User: How does a nanobody hold a surface that mixes greasy side chains, charged groups and exposed backbone, where any polar group it buries needs a new partner to replace water? The target is a bacterial EthD family reductase.

Target sequence: MASLSVVYPRSPGATFDYDYYRTKHMPLVGQRWGDAGLTGGEALLGKFGPDGSQAPYFAIGIIHFDTSDSLRAALDGEHASEVIGDIRNFTDVQPIIQINERFVPEI

Starting nanobody: EVQLVESGGGLVQPGGSLRLSCVGSGRTSHIWEMGWYRQAPGQEPEFLARISPNGRTNYADSVKGRFTISRDLAKSTVYLQMDYLKPEDTAVYYCNAKLVLSPEDAWGQGTQVTVSS

Predicted structure:
């Protein structure tokens, strides 16, 4: 099980369009990568630091795939250009992107 | 993969103008930001200009007012208009792109600009 994490760090003067991200970008991800082994996803929208200070990230998107091979194939596939290219439509922050092994504990 | 190819360099007299072009190819949707650098012999590379995804521009003080960066998104092309050229502007000019999925920037091979009488 693998996950793509997309972190949008807050910086001075930077903007993030939460409505576009929520209503356009995340649905596009599902629509374009749904047949590529996508098993789910979530977004963590930044509210505050634990001390009530400004959240250091606008958002953290997490996209789950059944295998690391299907995740890599999605990034290399025909829809990656549209999904990655859409990021400029909702933020001027360069995202930090990482491929992760997914571990789900039974607690 | 992203490739960048510069063009438009050449020989020009002091006070003249040149327009450089940089065409991106390959996975151009992965380009986040494009810009221009130059390097004269025996000197460190110098940042000149960049253009952000939202069209915001930044210039080095040394070229502000004389150089203008612009782009054509449909052609994945960035331009550098260079006016009032001086002998000190003689260098190899490089196109640069920051990429969404890679920590390493993409660089062109460079184009020579020579400002001489």
């Amino acid at each position: 099980m693998a996950s793509l994490s997309v972190v949008y760090p807050r910086s001075p003067g930077a903007t993030f369009d939460y409505d576009y991200y929520r209503t356009k970008h995340m649905p596009l991800v599902g629509q374009r990568w749904g047949d590529a082994g996508l098993t789910g996803g979530e977004a963590l929208l930044g509210k505050f630091g634990p001390d009530g200070s400004q959240a250091p990230y606008f958002a953290i998107g997490i996209i789950h795939f059944d295998t690391s091979d299907s995740l890599r194939a999605a990034l290399d596939g025909e829809h990656a250009s549209e999904v990655i290219g859409d990021i400029r439509n909702f933020t001027d922050v360069q995202p930090i992107i990482q491929i992760n092994e997914r571990f789900v504990p039974e607690i | 993969e992203v490739q960048l190819v510069e063009s438009g360099g050449g020989l020009v007299q002091p006070g003249g103008s040149l327009r450089l072009s940089c065409v991106g190819s390959g996975r151009t949707s992965h380009i986040w930001e494009m810009g221009w650098y130059r390097q004269a012999p025996g000197q460190e590379p110098e940042f000149l200009a960049r253009i952000s995804p939202n069209g915001r521009t930044n210039y080095a003080d040394s070229v502000k007012g004389r150089f203008t960066i612009s782009r054509d998104l449909a052609k994945s092309t960035v331009y550098l208009q260079m006016d009032y050229l001086k002998p000190e502007d003689t260098a190899v000019y490089y196109c640069n792109a920051k990429l969404v999925l890679s920590p390493e920037d993409a660089w062109g091979q460079g184009t020579q600009v020579t400002v001489s009488s």

Model: It has to match both shape and chemistry. With each chain numbered sequentially, the site runs from the target's helical residues around Ser81, Ile84 and Arg88, through a loop carrying Asp92 and Gln94, to Ile97 on a strand. All three of the nanobody's binding loops, CDR1, CDR2 and CDR3, reach it. None of these binders has been made or tested, so every structure and binding effect here is a prediction. Each variant is compared with the parent, the best design up to that point.

User: In the binder's CDR2, Pro53 only grazes the target's Arg88. What does Pro53→Leu do?

Model: Predicted binding is greatly reduced, and no reliable bound arrangement emerges. Leucine may be too long for the space, or the loop may miss proline's constraint. Pro53 stays.

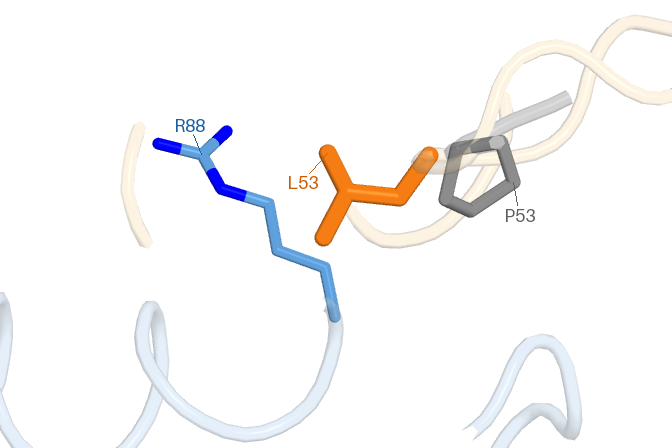
Pro53→Leu beside Arg88, with the old side chain gray, the new one orange and target residues blue. These views use one predicted model apiece and draw its polar contacts as dashes; the text goes by what most predictions agree on, which may be fewer bonds.

User: His30 in CDR1 rests against the target's Ile84. What about His30→Phe?

Model: The change is computed to be favorable, and this variant becomes the parent. Phe30 keeps the Ile84 contact and also covers the target's Ala80 and Ser81. A nonpolar ring probably suits this largely hydrophobic helix face better than histidine, whose nitrogens need polar partners.

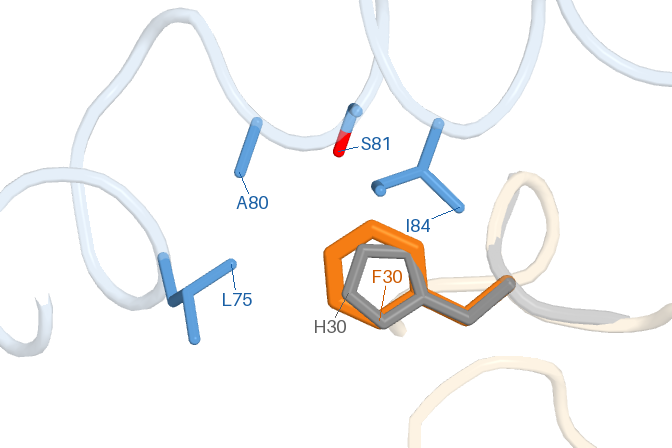
His30→Phe with target residues Leu75, Ala80, Ser81 and Ile84.

User: In this parent, CDR1's Arg27 lightly brushes the target's Leu75, Asp76, Gly77 and Ala80. How does Arg27→Trp fare?

Model: It is predicted to bind worse, so Arg27 remains. Tryptophan just skims Asp76, while in CDR3, Val100 gains contact with the target's Ile97 and Leu101 loses Ile84. A flexible, positive side chain plausibly fits better near an aspartate and backbone carbonyls.

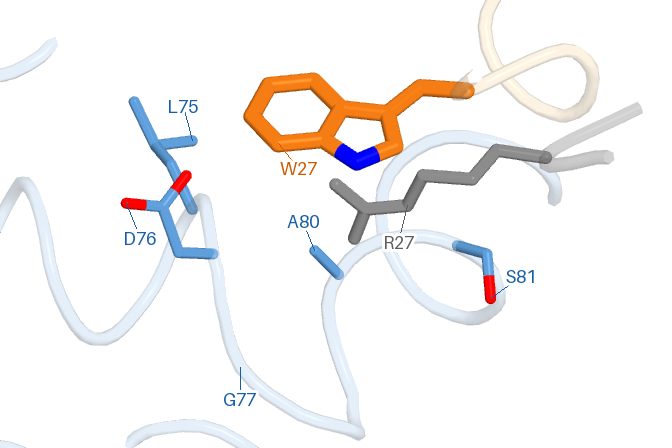
Arg27→Trp with target residues Leu75, Asp76, Gly77, Ala80 and Ser81.

User: The backbone of CDR1's Ile31 hydrogen-bonds to the target's Arg88, and CDR3's Lys98 lies against the target's Gln94. What happens with Ile31→Asp plus Lys98→His?

Model: The pair is computed to be strongly unfavorable and is dropped. No dependable complex is modelled. Aspartate might disturb the loop that presents that backbone bond, but the two changes cannot be judged separately.

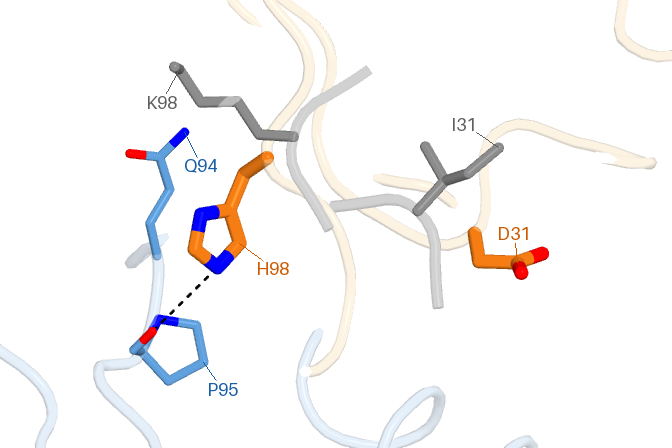
Ile31→Asp and Lys98→His with target residues Gln94 and Pro95.

User: CDR1's Ser29 touches the target's Ser81 and makes a backbone hydrogen bond to Arg88, which Pro53 still barely reaches. What about Ser29→Gly with Pro53→Val?

Model: Predicted binding is improved, and both changes carry forward. The Gly29 backbone hydrogen-bonds to the target's Ser81 and Arg88, and to the backbone of Gly85. Val53 sits against Arg88 and Asp92. The binder's Lys98 loses its Gln94 contact, and Leu101 leaves Ile84. Glycine may let the loop approach the helix more closely while valine fills a small gap, though neither can be credited alone.

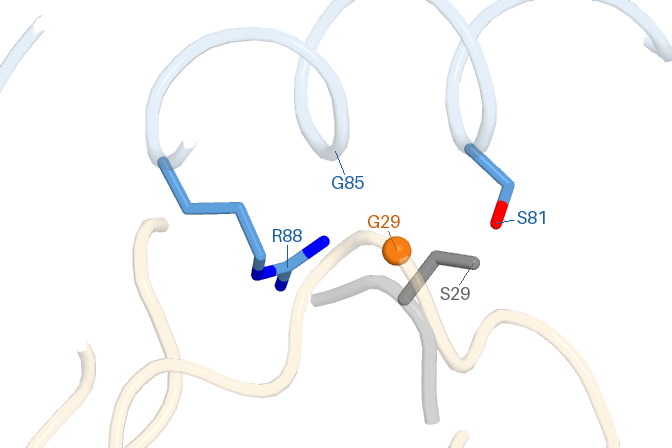
Ser29→Gly with target residues Ser81, Gly85 and Arg88.

User: Leu99 in CDR3 hydrogen-bonds through its backbone to the target's Gln94. What is the effect of Leu99→Pro?

Model: The variant is predicted to bind far worse, with no convincing placement on the target. Proline has no backbone NH and restricts the chain's shape, either of which could spoil that bond. Leu99 is kept.

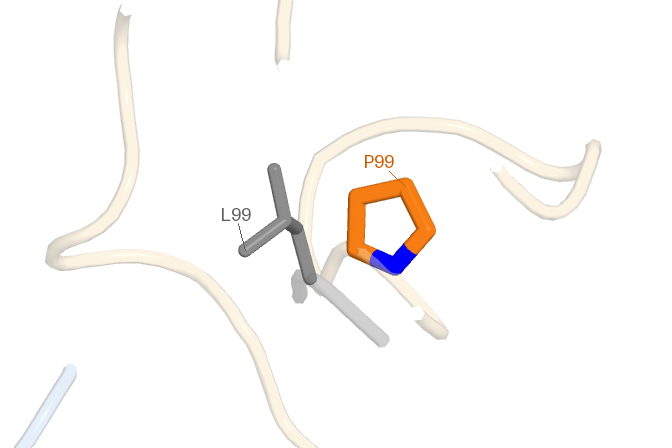
Leu99→Pro, with no target residue near enough to be drawn.

User: CDR1's Trp32 lies across the target's Ile87, Arg88, Asp92, Val93, Gln94 and Pro95, and Val53 meets Arg88 and Asp92. How do Trp32→Tyr and Val53→Leu do together?

Model: They are computed to be highly unfavorable, leaving the binding arrangement uncertain and the parent as it is. Tyrosine offers less ring surface than tryptophan, and leucine at position 53 already fares poorly on its own in the starting design. Either or both could be responsible.

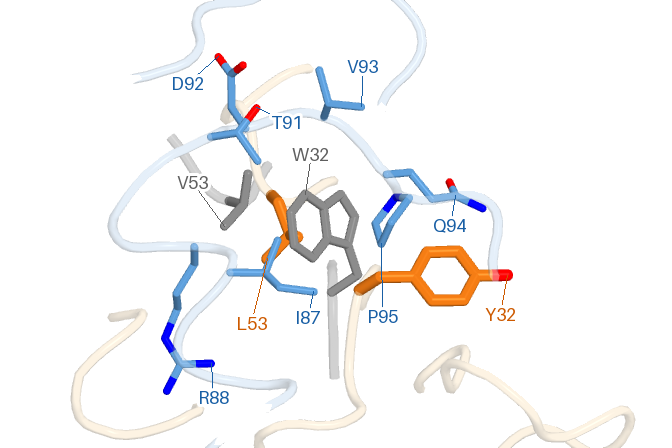
Trp32→Tyr and Val53→Leu with target residues Ile87, Arg88 and Thr91 through Pro95.

User: The binder's Phe30 covers the target's Ala80, Ser81 and Ile84. What about Phe30→Ser?

Model: Predicted binding is sharply reduced, and no trustworthy complex appears. Small, polar serine presumably leaves that helix face uncovered. Phe30 stays.

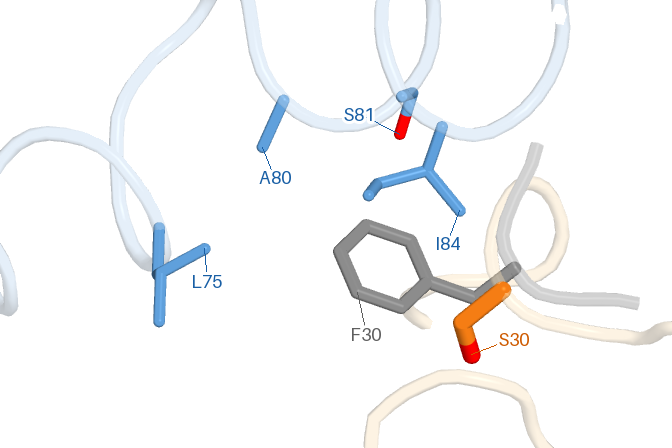
Phe30→Ser with target residues Leu75, Ala80, Ser81 and Ile84.

User: The binder's Lys98 now has no consistent contact with the target. What does Lys98→Asn do?

Model: This variant is predicted to bind better and takes over as the parent. Asn98 hydrogen-bonds to the target's Gln94. Amides can both donate and accept hydrogen bonds, and the shorter side chain probably costs less to hold in place than lysine.

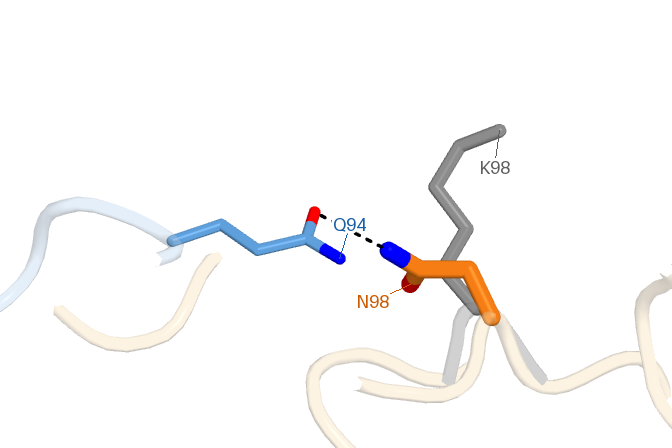
Lys98→Asn beside the target's Gln94.

User: The backbone of the binder's Gly29 bonds to the target's Ser81, Gly85 and Arg88. How does Gly29→Phe compare?

Model: It is computed to be very unfavorable, and its position on the target cannot be assigned with confidence. A large ring likely has no room where the loop runs so close to the helix. Gly29 is retained.

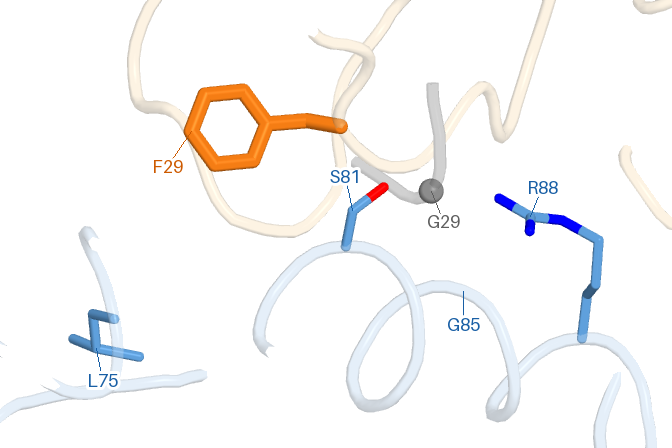
Gly29→Phe overlaid on the parent's pose, with target residues Leu75, Ser81, Gly85 and Arg88.

User: With the binder's Phe30 still on Ala80, Ser81 and Ile84, what does Phe30→His do in the present parent?

Model: Predicted binding is reduced, so phenylalanine remains. His30 touches Ser81 and Ile84 but misses Ala80. This agrees with the earlier comparison and suggests that the larger, less polar ring keeps its advantage after the other changes.

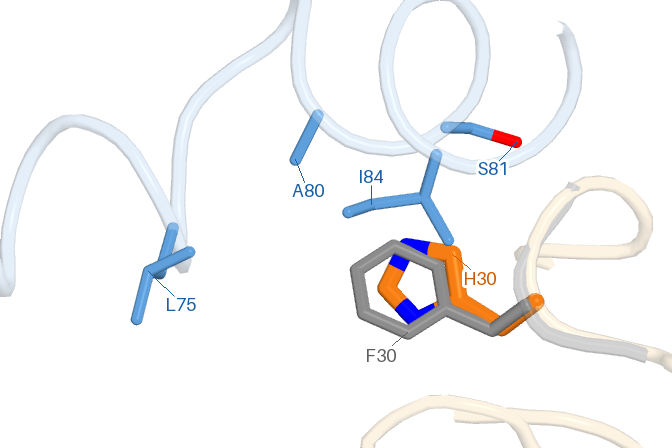
Phe30→His with target residues Leu75, Ala80, Ser81 and Ile84.

User: What about Gly29→Pro, at the binder position whose backbone bonds to Ser81, Gly85 and Arg88?

Model: The variant is predicted to bind much worse and is set aside. Pro29 touches Ser81 and keeps the Arg88 bond, but the bonds to Ser81 and Gly85 disappear. The binder's Arg27 loses its contact with Asp76 and its bond to the Gly77 backbone, and Asn98 loses its bond to Gln94, although CDR2's Arg56 gains a salt bridge with the target's Asp92. Proline's ring and missing NH probably prevent the close backbone fit, shifting other contacts too.

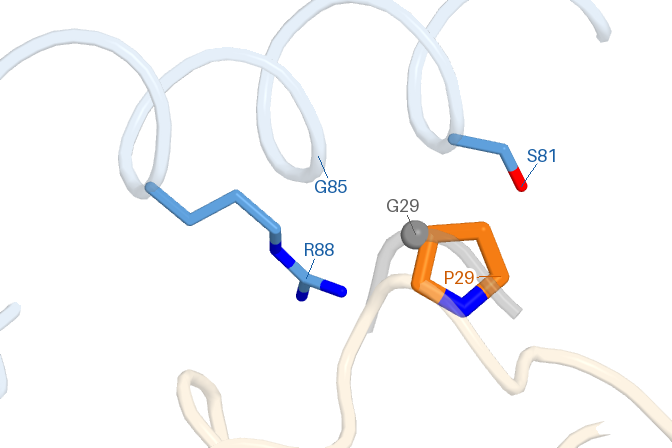
Gly29→Pro with target residues Ser81, Gly85 and Arg88.

User: CDR2's Asn54 touches and hydrogen-bonds to the target's Asp92, and Leu99 has its backbone bond to Gln94. What comes of Asn54→Gln with Leu99→Ile?

Model: The combination is computed to be unfavorable, and neither change is kept. Gln54 still touches Asp92 but bonds to the Arg88 backbone instead. Ile99 loses its bond and only grazes Gln94, while Arg56 again pairs with Asp92. Glutamine's extra length may redirect its amide, and isoleucine's branch near the backbone may shift CDR3, but their separate costs are unknown.

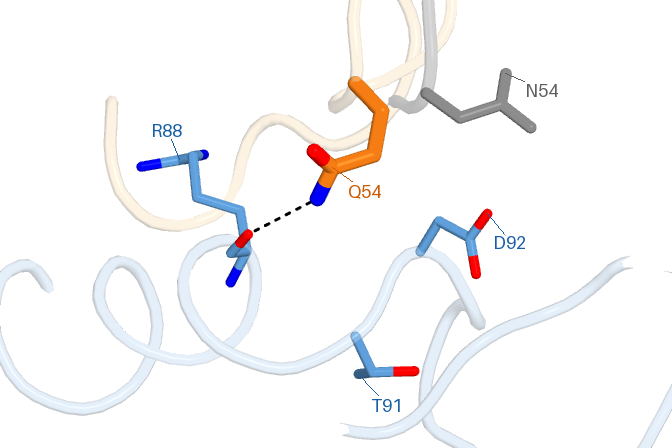
Asn54→Gln with target residues Arg88, Thr91 and Asp92.

User: The binder's Trp32 spans the target's Ile87, Arg88 and Asp92 through Pro95. How does Trp32→Ser fare?

Model: Predicted binding is heavily reduced, with no well-defined bound structure. Serine presumably cannot replace the broad surface that tryptophan lays between the helix and the loop. Trp32 stays.

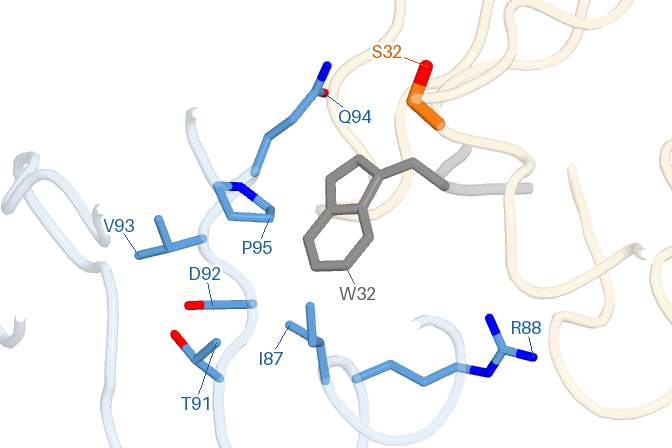
Trp32→Ser with target residues Ile87, Arg88 and Thr91 through Pro95.

User: And Phe30→Trp, at the binder's contact with Ala80, Ser81 and Ile84?

Model: It is predicted to bind far worse, so the parent stands. Trp30 only skims the target's Leu75, Ala80 and Ser81 and no longer sits on Ile84. Neighboring Gly29 loses its bonds to Ser81 and Arg88, and Arg27 trades its Gly77 backbone bond for a salt bridge with Asp76. The double ring seems too large, displacing CDR1 from the helix.

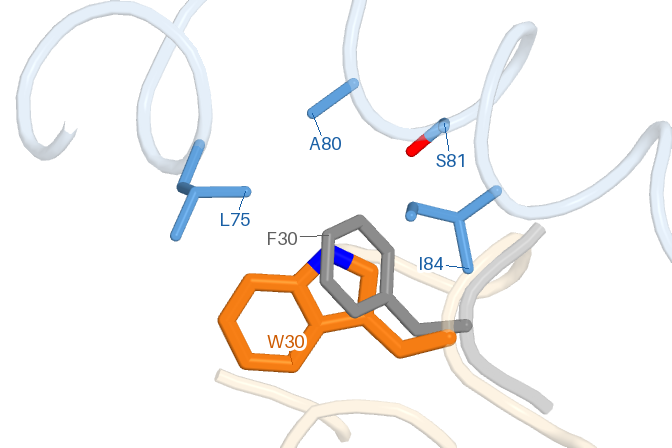
Phe30→Trp with target residues Leu75, Ala80, Ser81 and Ile84.

User: What about Trp32→Phe, where the binder's tryptophan reaches Ile87, Arg88 and Asp92 through Pro95?

Model: The change is computed to be strongly unfavorable and is not adopted. Phe32 holds Asp92, Val93 and Gln94 but loses Ile87, Arg88 and Pro95. The backbone bonds from Gly29 and Ile31 to Arg88 also vanish. A single ring apparently cannot span the patch, and the full tryptophan may help position the rest of CDR1.

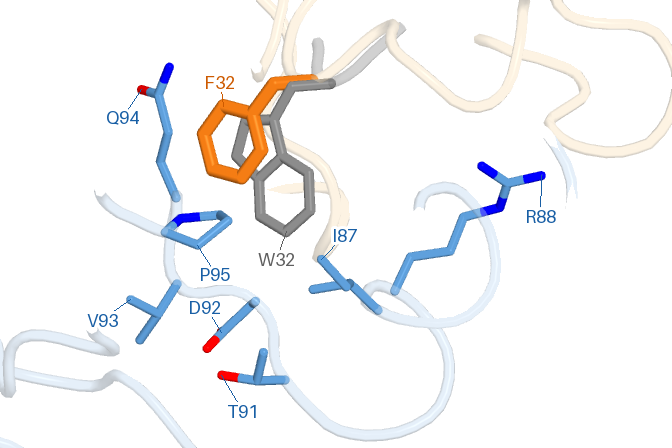
Trp32→Phe with target residues Ile87, Arg88 and Thr91 through Pro95.

User: The binder's Phe30 meets Ala80, Ser81 and Ile84, and its Val53 meets Arg88 and Asp92. What do Phe30→Leu and Val53→Thr do together?

Model: Predicted binding is reduced, and both are discarded. Leu30 touches only Ile84, Thr53 touches only Arg88, and Arg27 loses its bond to the Gly77 backbone. Leucine lacks a flat ring, and threonine swaps a methyl for a hydroxyl. Thinner packing could explain the result, though the cost cannot be divided between them.

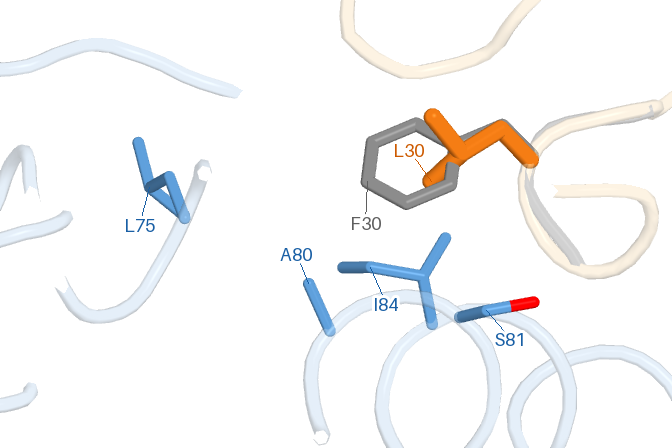
Phe30→Leu with target residues Leu75, Ala80, Ser81 and Ile84.

User: Which design is best overall?

Model: The one carrying Ser29→Gly, His30→Phe, Pro53→Val and Lys98→Asn. It is predicted to bind far better than the starting nanobody, with moderate confidence in the modelled interface.

Final nanobody: EVQLVESGGGLVQPGGSLRLSCVGSGRTGFIWEMGWYRQAPGQEPEFLARISVNGRTNYADSVKGRFTISRDLAKSTVYLQMDYLKPEDTAVYYCNANLVLSPEDAWGQGTQVTVSS

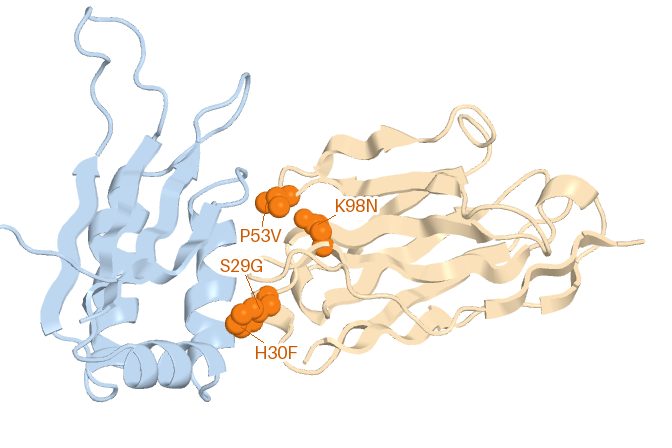
The whole final complex, with the target pale blue, the binder pale orange and side chains that differ from the start as orange spheres.

User: What does this target want from a binder?

Model: The predictions favor a closely fitted CDR1. The binder's Trp32 spreads from the target's Ile87 and Arg88 to Pro95, and Phe30 covers Ala80, Ser81 and Ile84 with a nonpolar ring of about the size that patch allows. Glycine at 29, introduced together with Val53, leaves room for backbone bonds to the helix, and the Ile31 backbone adds another to Arg88. Arg27 offers hydrogen bonds to the target's backbone from Leu75 to Gly77.

Around that core, they favor a compact nonpolar residue at binder position 53 and short amides at 54 and 98, facing the target's Asp92 and Gln94, although only Asn98 is supported by a lone change. The Leu99 backbone also bonds to Gln94, while Val100 and Leu101 supply hydrophobic contact with Ile97, and Val100 with Ile84.

They disfavor smaller side chains at 32, polar or oversized ones at 30, bulk at 29, tryptophan at 27, leucine at 53, and proline at 29 or 99, where the backbone itself makes the hydrogen bonds.